# A minibinder for a Cytophagales DUF3846 protein

The target is a DUF3846 domain-containing protein from Cytophagales. All structures and binding effects described here are computed, not measured.

Target sequence: MSKLIKAISIDPTKRTIEEVEIEANHLSALYKHIGCRTIDFVCRMPNGDALIVDDEALLTDPQPPAFKFAYFLHCIHGIALVVGSNSNGRTIEPKLTLQQVRNLTKFLGEIRTEPFMNVVSWE

Starting binder, 91 residues: GRRRVRLLIEINARSRREELTFEQTIVVGGVEIEIIVIVRTLALEPRPVEVEILAPGVTVERETVEVVKSRRVGDFVRVDRVRILVDLVIN

Predicted complex (target, then binder):
Amino acid sequence: MSKLIKAISIDPTKRTIEEVEIEANHLSALYKHIGCRTIDFVCRMPNGDALIVDDEALLTDPQPPAFKFAYFLHCIHGIALVVGSNSNGRTIEPKLTLQQVRNLTKFLGEIRTEPFMNVVSWE
Amino acid sequence: GRRRVRLLIEINARSRREELTFEQTIVVGGVEIEIIVIVRTLALEPRPVEVEILAPGVTVERETVEVVKSRRVGDFVRVDRVRILVDLVIN
């Protein structure tokens, strides 16, 4: 049995943000919690925190409900886990608090995210 | 004189569609630059991304295409995210 860590779960269907204890270094526990078969780490922050998300959420029909997180431009669809990382690359408890995650999260409802191109230019 | 411009193009290509076309026109230094990118989201080929830069008096000096994220699906590669860096000269 791998070690439980206290992570923060964002559920845009229920519109809840809650602490959960989860075997965050065990893929099957992540799949079960998020309801997916493939995960990705997104919204990587300087403090080492990131979000674990369903890697294939945009490919589902209908896409699950979404939320915007912090200053990141791309919204996230489906349940996500806020986690931290240590210098060895292991998933640990996030540095963000429950209240900070609540302040950083804006639920968007049942929107659809289409493929897109973003261009930045400079001289 | 000649002016040098760098473009960073980032594409989210996650889709059930097999081919995606993105078009955007930008203005840099008073010059309209049309950017067309075609992504073949499910590819057997080694070059799933095509880039076209159209503008009068513009020369493409360098174009670097990176498939940032992809996933193997049988003999195919599903292209999820692409980054393109383009160095331009405007005459």

The site has two parts. The target's C-terminal strand, F116 to W122, pairs with the binder's first strand through backbone hydrogen bonds, while target M117 and V119 meet mostly hydrophobic side chains. Nearby, an acidic patch of target D40, D55 and E56 faces the binder's basic residues.

Each design is made from, and compared with, the best so far, called the incumbent. Substitutions always refer to the binder.

## 1. R6E/L8M/L20S

With R6E/L8M/L20S, the binder is predicted to bind far less avidly. In the incumbent, binder R6 and L8 pair with the target strand and rest against its W122, while binder L20 covers target P115. The variant cannot be placed reliably, so its contacts are unknown. Serine would offer proline little nonpolar surface, but any of the substitutions could be responsible.

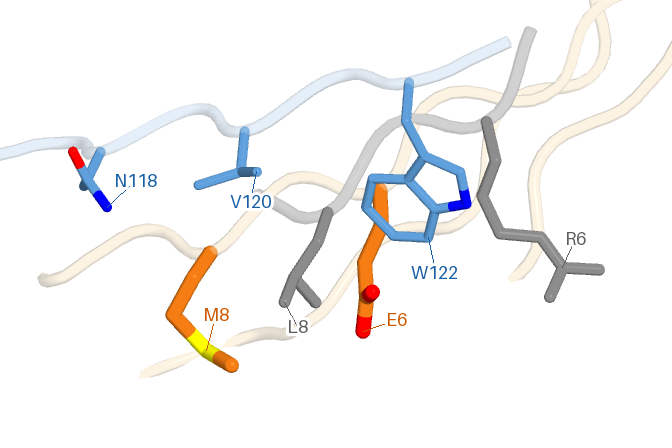
R6E and L8M laid onto the incumbent's pose near target N118, V120 and W122, with old side chains gray, new ones orange and target residues blue. Dashes in these pictures mark polar contacts in a single prediction; the text counts only contacts that most of the models share.

## 2. I11F/A13Y/R14K

Introduce I11F/A13Y/R14K and what you get is a decline in predicted binding. Binder F11 still meets target M117, and Y13, like the alanine, only grazes target P115. Binder K14 keeps the arginine's salt bridge to target D55 but lacks the one to D40. Binder I35 also loses target M117 and V119, which may mean that the added aromatic bulk disturbs nearby packing.

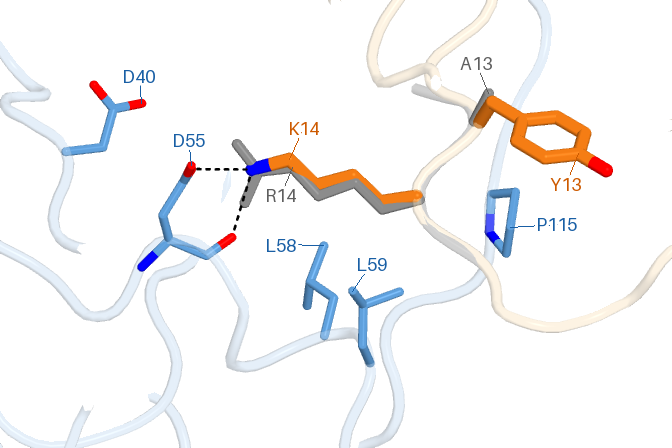
R14K and A13Y with target D40, D55, L58, L59 and P115.

## 3. R6I/N12V/F22V

The R6I/N12V/F22V variant is modelled as binding far less strongly than the incumbent. Binder R6 and N12 originally lie against target W122 and F116 respectively, and binder F22 spans target P115, F116 and M117. Valine probably cannot cover what that ring does, although without a dependable model of the new complex the cause stays open.

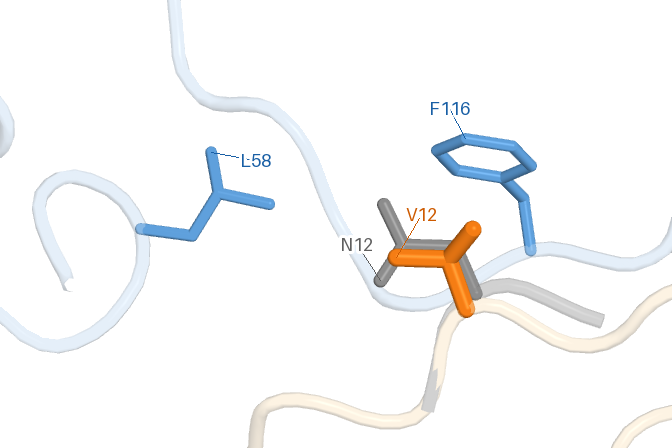
N12V with target L58 and F116.

## 4. V5I/N12H

For V5I/N12H, the computed result is a gain in binding over the incumbent. Binder position 5 stays at the fringe of the site, near target W122 and E123. Binder H12 retains the asparagine's backbone hydrogen bond and packing with target F116, and also reaches target H74. An imidazole ring plausibly suits these aromatic neighbours, though its effect is not separated from that of V5I. Binder R14 gains contact with target L59 and gives up its bridge to D40. Both substitutions are carried forward.

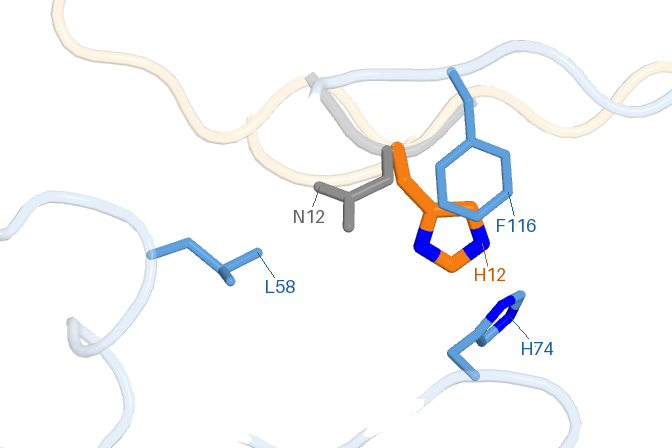
N12H with target L58, H74 and F116.

## 5. R4A/E23V

In the predictions, R4A/E23V appears to compromise binding. Before and after, binder position 4 only brushes target W122 and E123, as position 23 does target M117. Elsewhere, M117 loses a backbone hydrogen bond from binder Q24 and packing from binder I35, while binder V28 gains target E123. The cost may therefore be indirect, through a shift in the sheet.

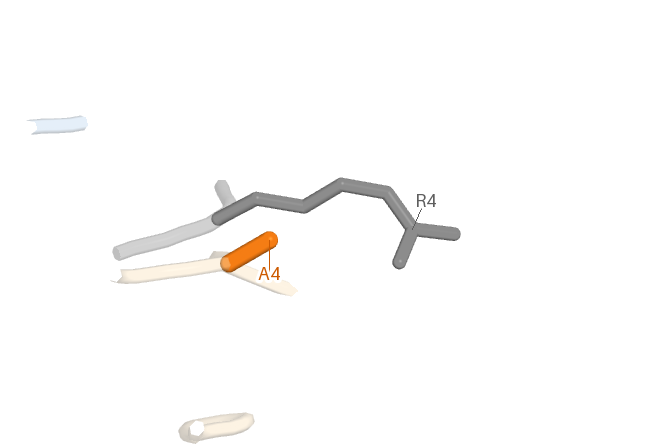
R4A, with the old binder laid onto the new pose and no target residue near enough to draw.

## 6. L42Y/L44P/R71K

With L42Y/L44P/R71K, the binder is expected to bind more avidly. Binder loop positions 42 and 44 make no lasting target contact in either form. Binder K71 keeps the arginine's contact with target T38 and salt bridge to D55, and now also lies against D55. Its neighbours rearrange: binder R14 regains target D40, and binder K69 trades its bridge to D55 for a hydrogen bond to the backbone of target F41. The charges may fit the acidic patch better this way, though the loop substitutions could also contribute. This design becomes the incumbent.

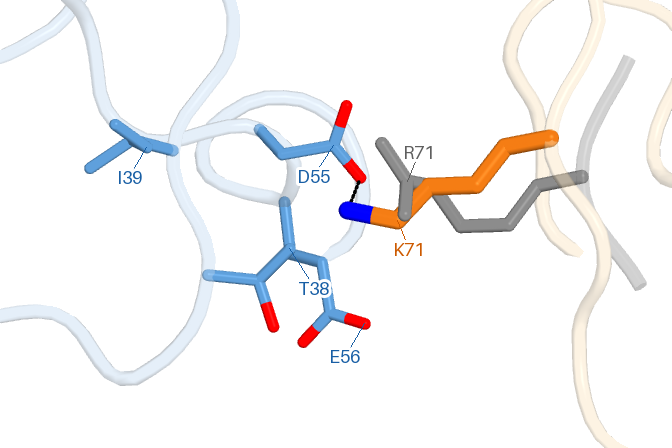
R71K with target T38, I39, D55 and E56.

## 7. I5Y/E10R/I26E

Introduce I5Y/E10R/I26E and predicted binding falls steeply. In the incumbent, binder I5 is peripheral, E10 pairs by its backbone with target N118, and I26 touches target V119. No trustworthy arrangement emerges for the variant. A carboxylate beside the nonpolar V119 is one plausible liability.

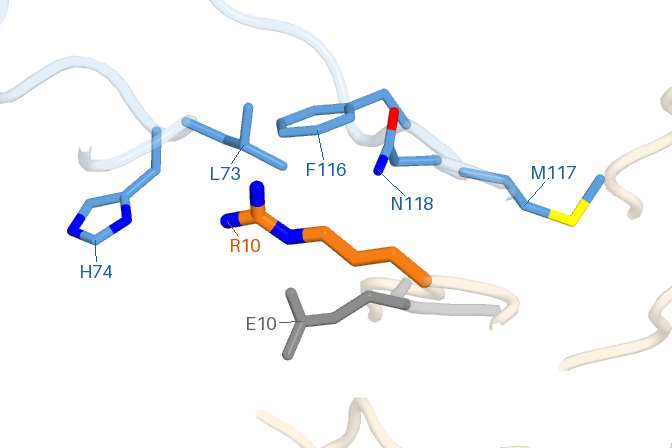
E10R laid onto the incumbent's pose near target L73, H74, F116, M117 and N118.

## 8. R17W/L20I/K71Q

The R17W/L20I/K71Q variant is predicted to bind much less strongly than the incumbent. Binder I20 preserves contact with target P115. However, binder W17 loses the arginine's salt bridge to target E114, and binder Q71 loses target D55 and scarcely reaches T38. Removing positive charge opposite acidic residues is the likely cost, which new bridges from binder K69 and R78 apparently do not repay.

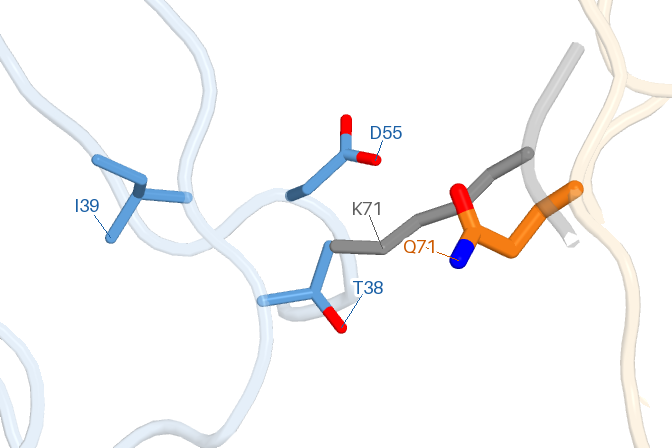
K71Q with target T38, I39 and D55.

## 9. I9W/A13M/F22Y

For I9W/A13M/F22Y, the computed result is a large loss of binding. In the incumbent, binder I9 sits on target M117 and V119, binder F22 also meets M117, and A13 is marginal. The variant has no reliable bound structure. Tryptophan may overfill this hydrophobic cluster, or the tyrosine hydroxyl may be poorly accommodated.

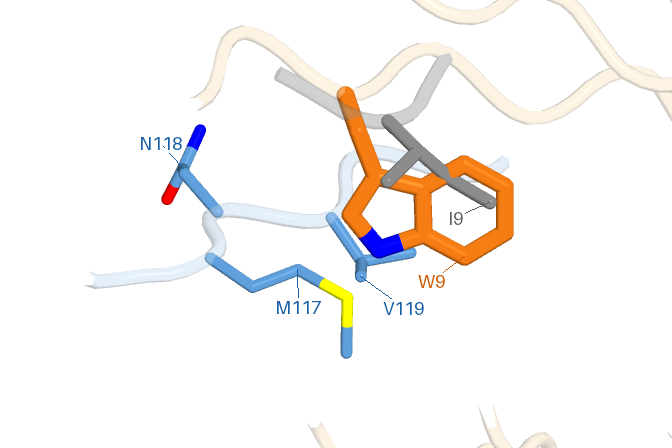
I9W laid onto the incumbent's pose near target M117, N118 and V119.

## 10. E18R/R40P/F76R

As modelled, E18R/R40P/F76R appears to boost binding. None of these positions holds a steady contact with the target before or after, and binder K71 merely loses its packing against target T38, so the contacts do not explain the gain. A more positive net charge or an altered backbone preference might contribute. All three substitutions pass into the new incumbent.

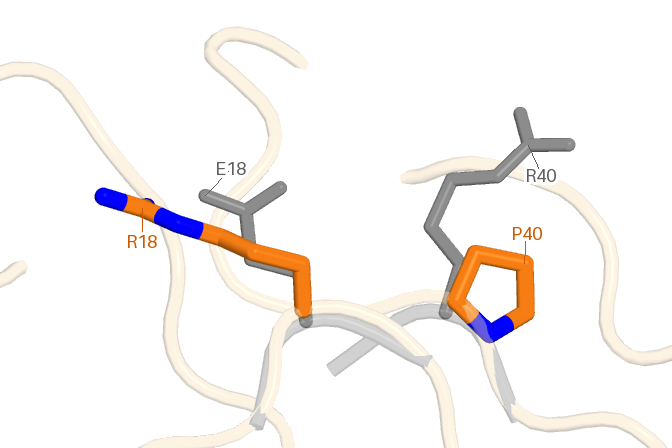
E18R and R40P, with no target residue near enough to draw.

## 11. I11V/Y42L/K69D

With I11V/Y42L/K69D, the binder is expected to bind far less avidly. Binder V11 still touches target M117, and position 42 gives up only a glancing contact with target L59. Binder D69 loses both the lysine's salt bridge to target D40 and its hydrogen bond to F41. Charge reversal beside the acidic patch is the leading suspect, although binder H12 also loses target H74.

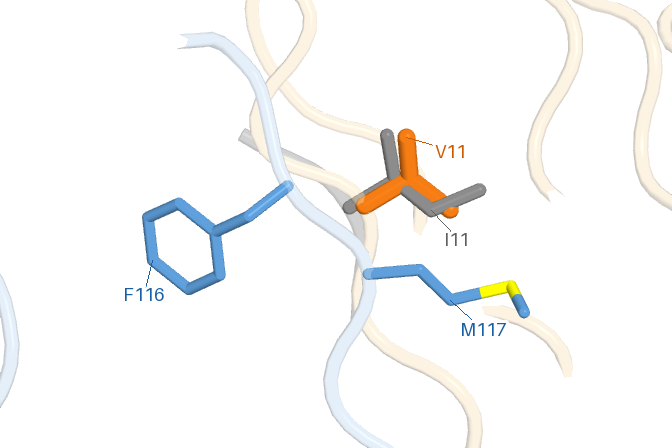
I11V with target F116 and M117.

## 12. H12N/T21V/V27D

Introduce H12N/T21V/V27D and what you get is a sharp decline in modelled binding. Binder N12 keeps its hold on target F116 but no longer reaches H74, and binder K69 loses its hydrogen bond to target F41. Binder positions 21 and 27 stay off the interface, yet aspartate is a poor strand former and could add to the penalty.

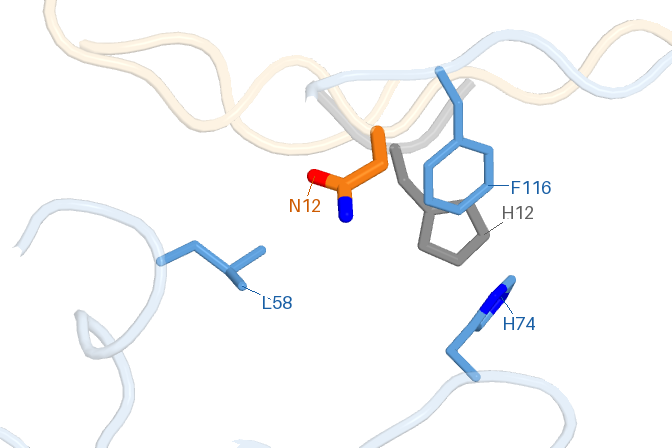
H12N with target L58, H74 and F116.

## 13. H12N/I38V

The H12N/I38V variant is computed to bind far less strongly than the incumbent. Binder position 12 again loses target H74, and binder K69 again loses target F41. The bridge from binder R17 to target E114 also goes. Because I38V is a conservative substitution with no stable target contact, suspicion falls on the missing histidine, though it is not tested alone.

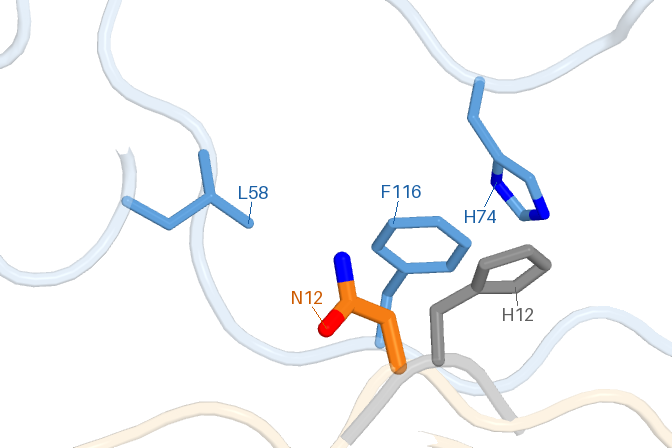
H12N beside target L58, H74 and F116.

## 14. H12N/K69D

For H12N/K69D, the predicted result is a large loss relative to the incumbent. Binder N12 lacks the contact with target H74, and binder D69 puts a negative charge near target D40, where lysine formed a salt bridge. Lost ring packing and electrostatic repulsion may both contribute.

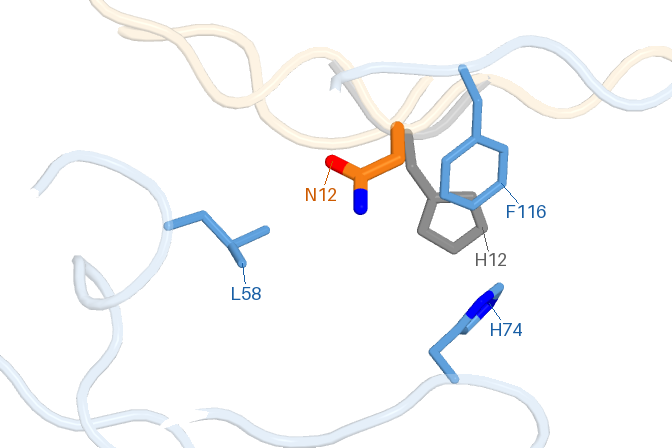
H12N shown against target L58, H74 and F116.

## 15. R6W/H12I/Q24F

In the predictions, R6W/H12I/Q24F appears to compromise binding severely. Binder W6 keeps the contacts with target W122, and binder F24 adds target M117 to the existing contact with V119. Binder I12 holds target F116 but misses H74, suggesting that hydrophobicity alone does not replace histidine. Binder R17 and K69 also lose their links to target E114 and F41 respectively.

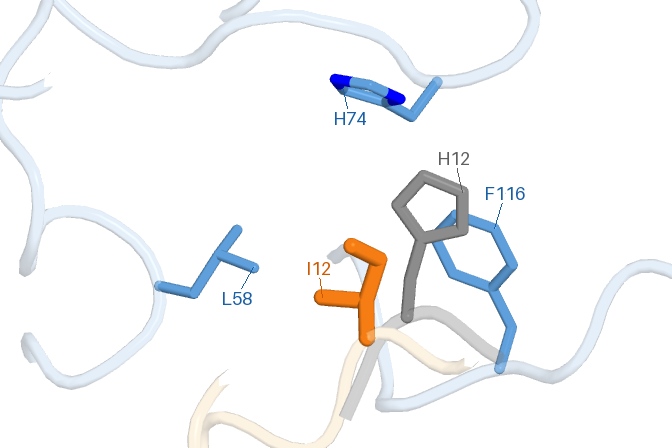
H12I with target L58, H74 and F116.

## 16. L8H/E10V/R14K

With L8H/E10V/R14K, the binder is predicted to bind about as before. Binder H8 and V10 retain the backbone hydrogen bonds to target V120 and N118, which need no particular side chain, and H8 still lies against target W122. Binder K14 bridges target D40 and D55, as arginine does. It misses D40 in design 2, so its reach seems to depend on context. The incumbent stays.

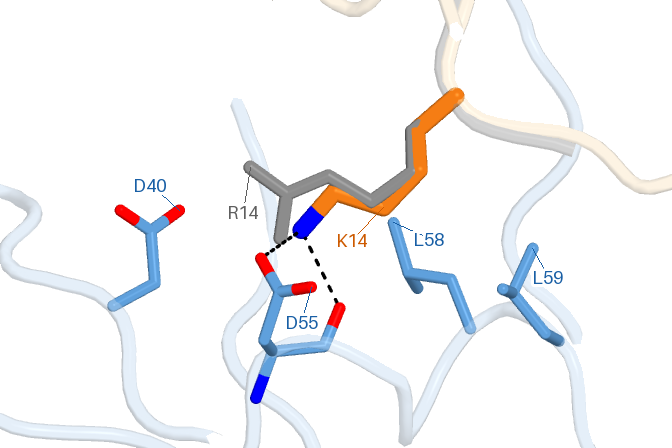
R14K with target D40, D55, L58 and L59.

## The resulting binder

Design 10 is the best overall. It carries V5I/N12H/E18R/R40P/L42Y/L44P/R71K/F76R and is predicted to bind far better than the starting binder, with a confidently modelled interface.

Final sequence: GRRRIRLLIEIHARSRRRELTFEQTIVVGGVEIEIIVIVPTYAPEPRPVEVEILAPGVTVERETVEVVKSKRVGDRVRVDRVRILVDLVIN

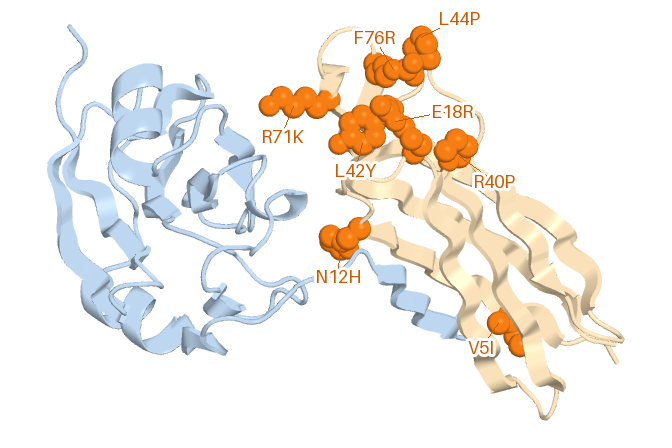
The whole final complex, with the target pale blue, the binder pale orange and side chains that differ from the start as orange spheres.

## What this target wants

The predictions favor a binder strand whose positions 6, 8, 10 and 12 pair with the backbone of target W122, V120, N118 and F116. Side chains at binder positions 8 and 10 have some latitude. At 12 the preference appears to be histidine, the only residue tried there that reaches target H74 as well as F116.

The favored designs cover target P115, M117 and V119 with nonpolar side chains: binder I9, I11, L20, F22, I26, I35 and V37. They also meet target D40 and D55 with arginine or lysine at binder position 14 and lysines at 69 and 71, while binder R17 pairs with target E114.

Because substitutions come in groups, individual preferences remain inferences. With that caveat, the predictions argue against replacing binder H12, neutralizing or reversing the basic contacts, and introducing charge or large changes of size into the hydrophobic cluster.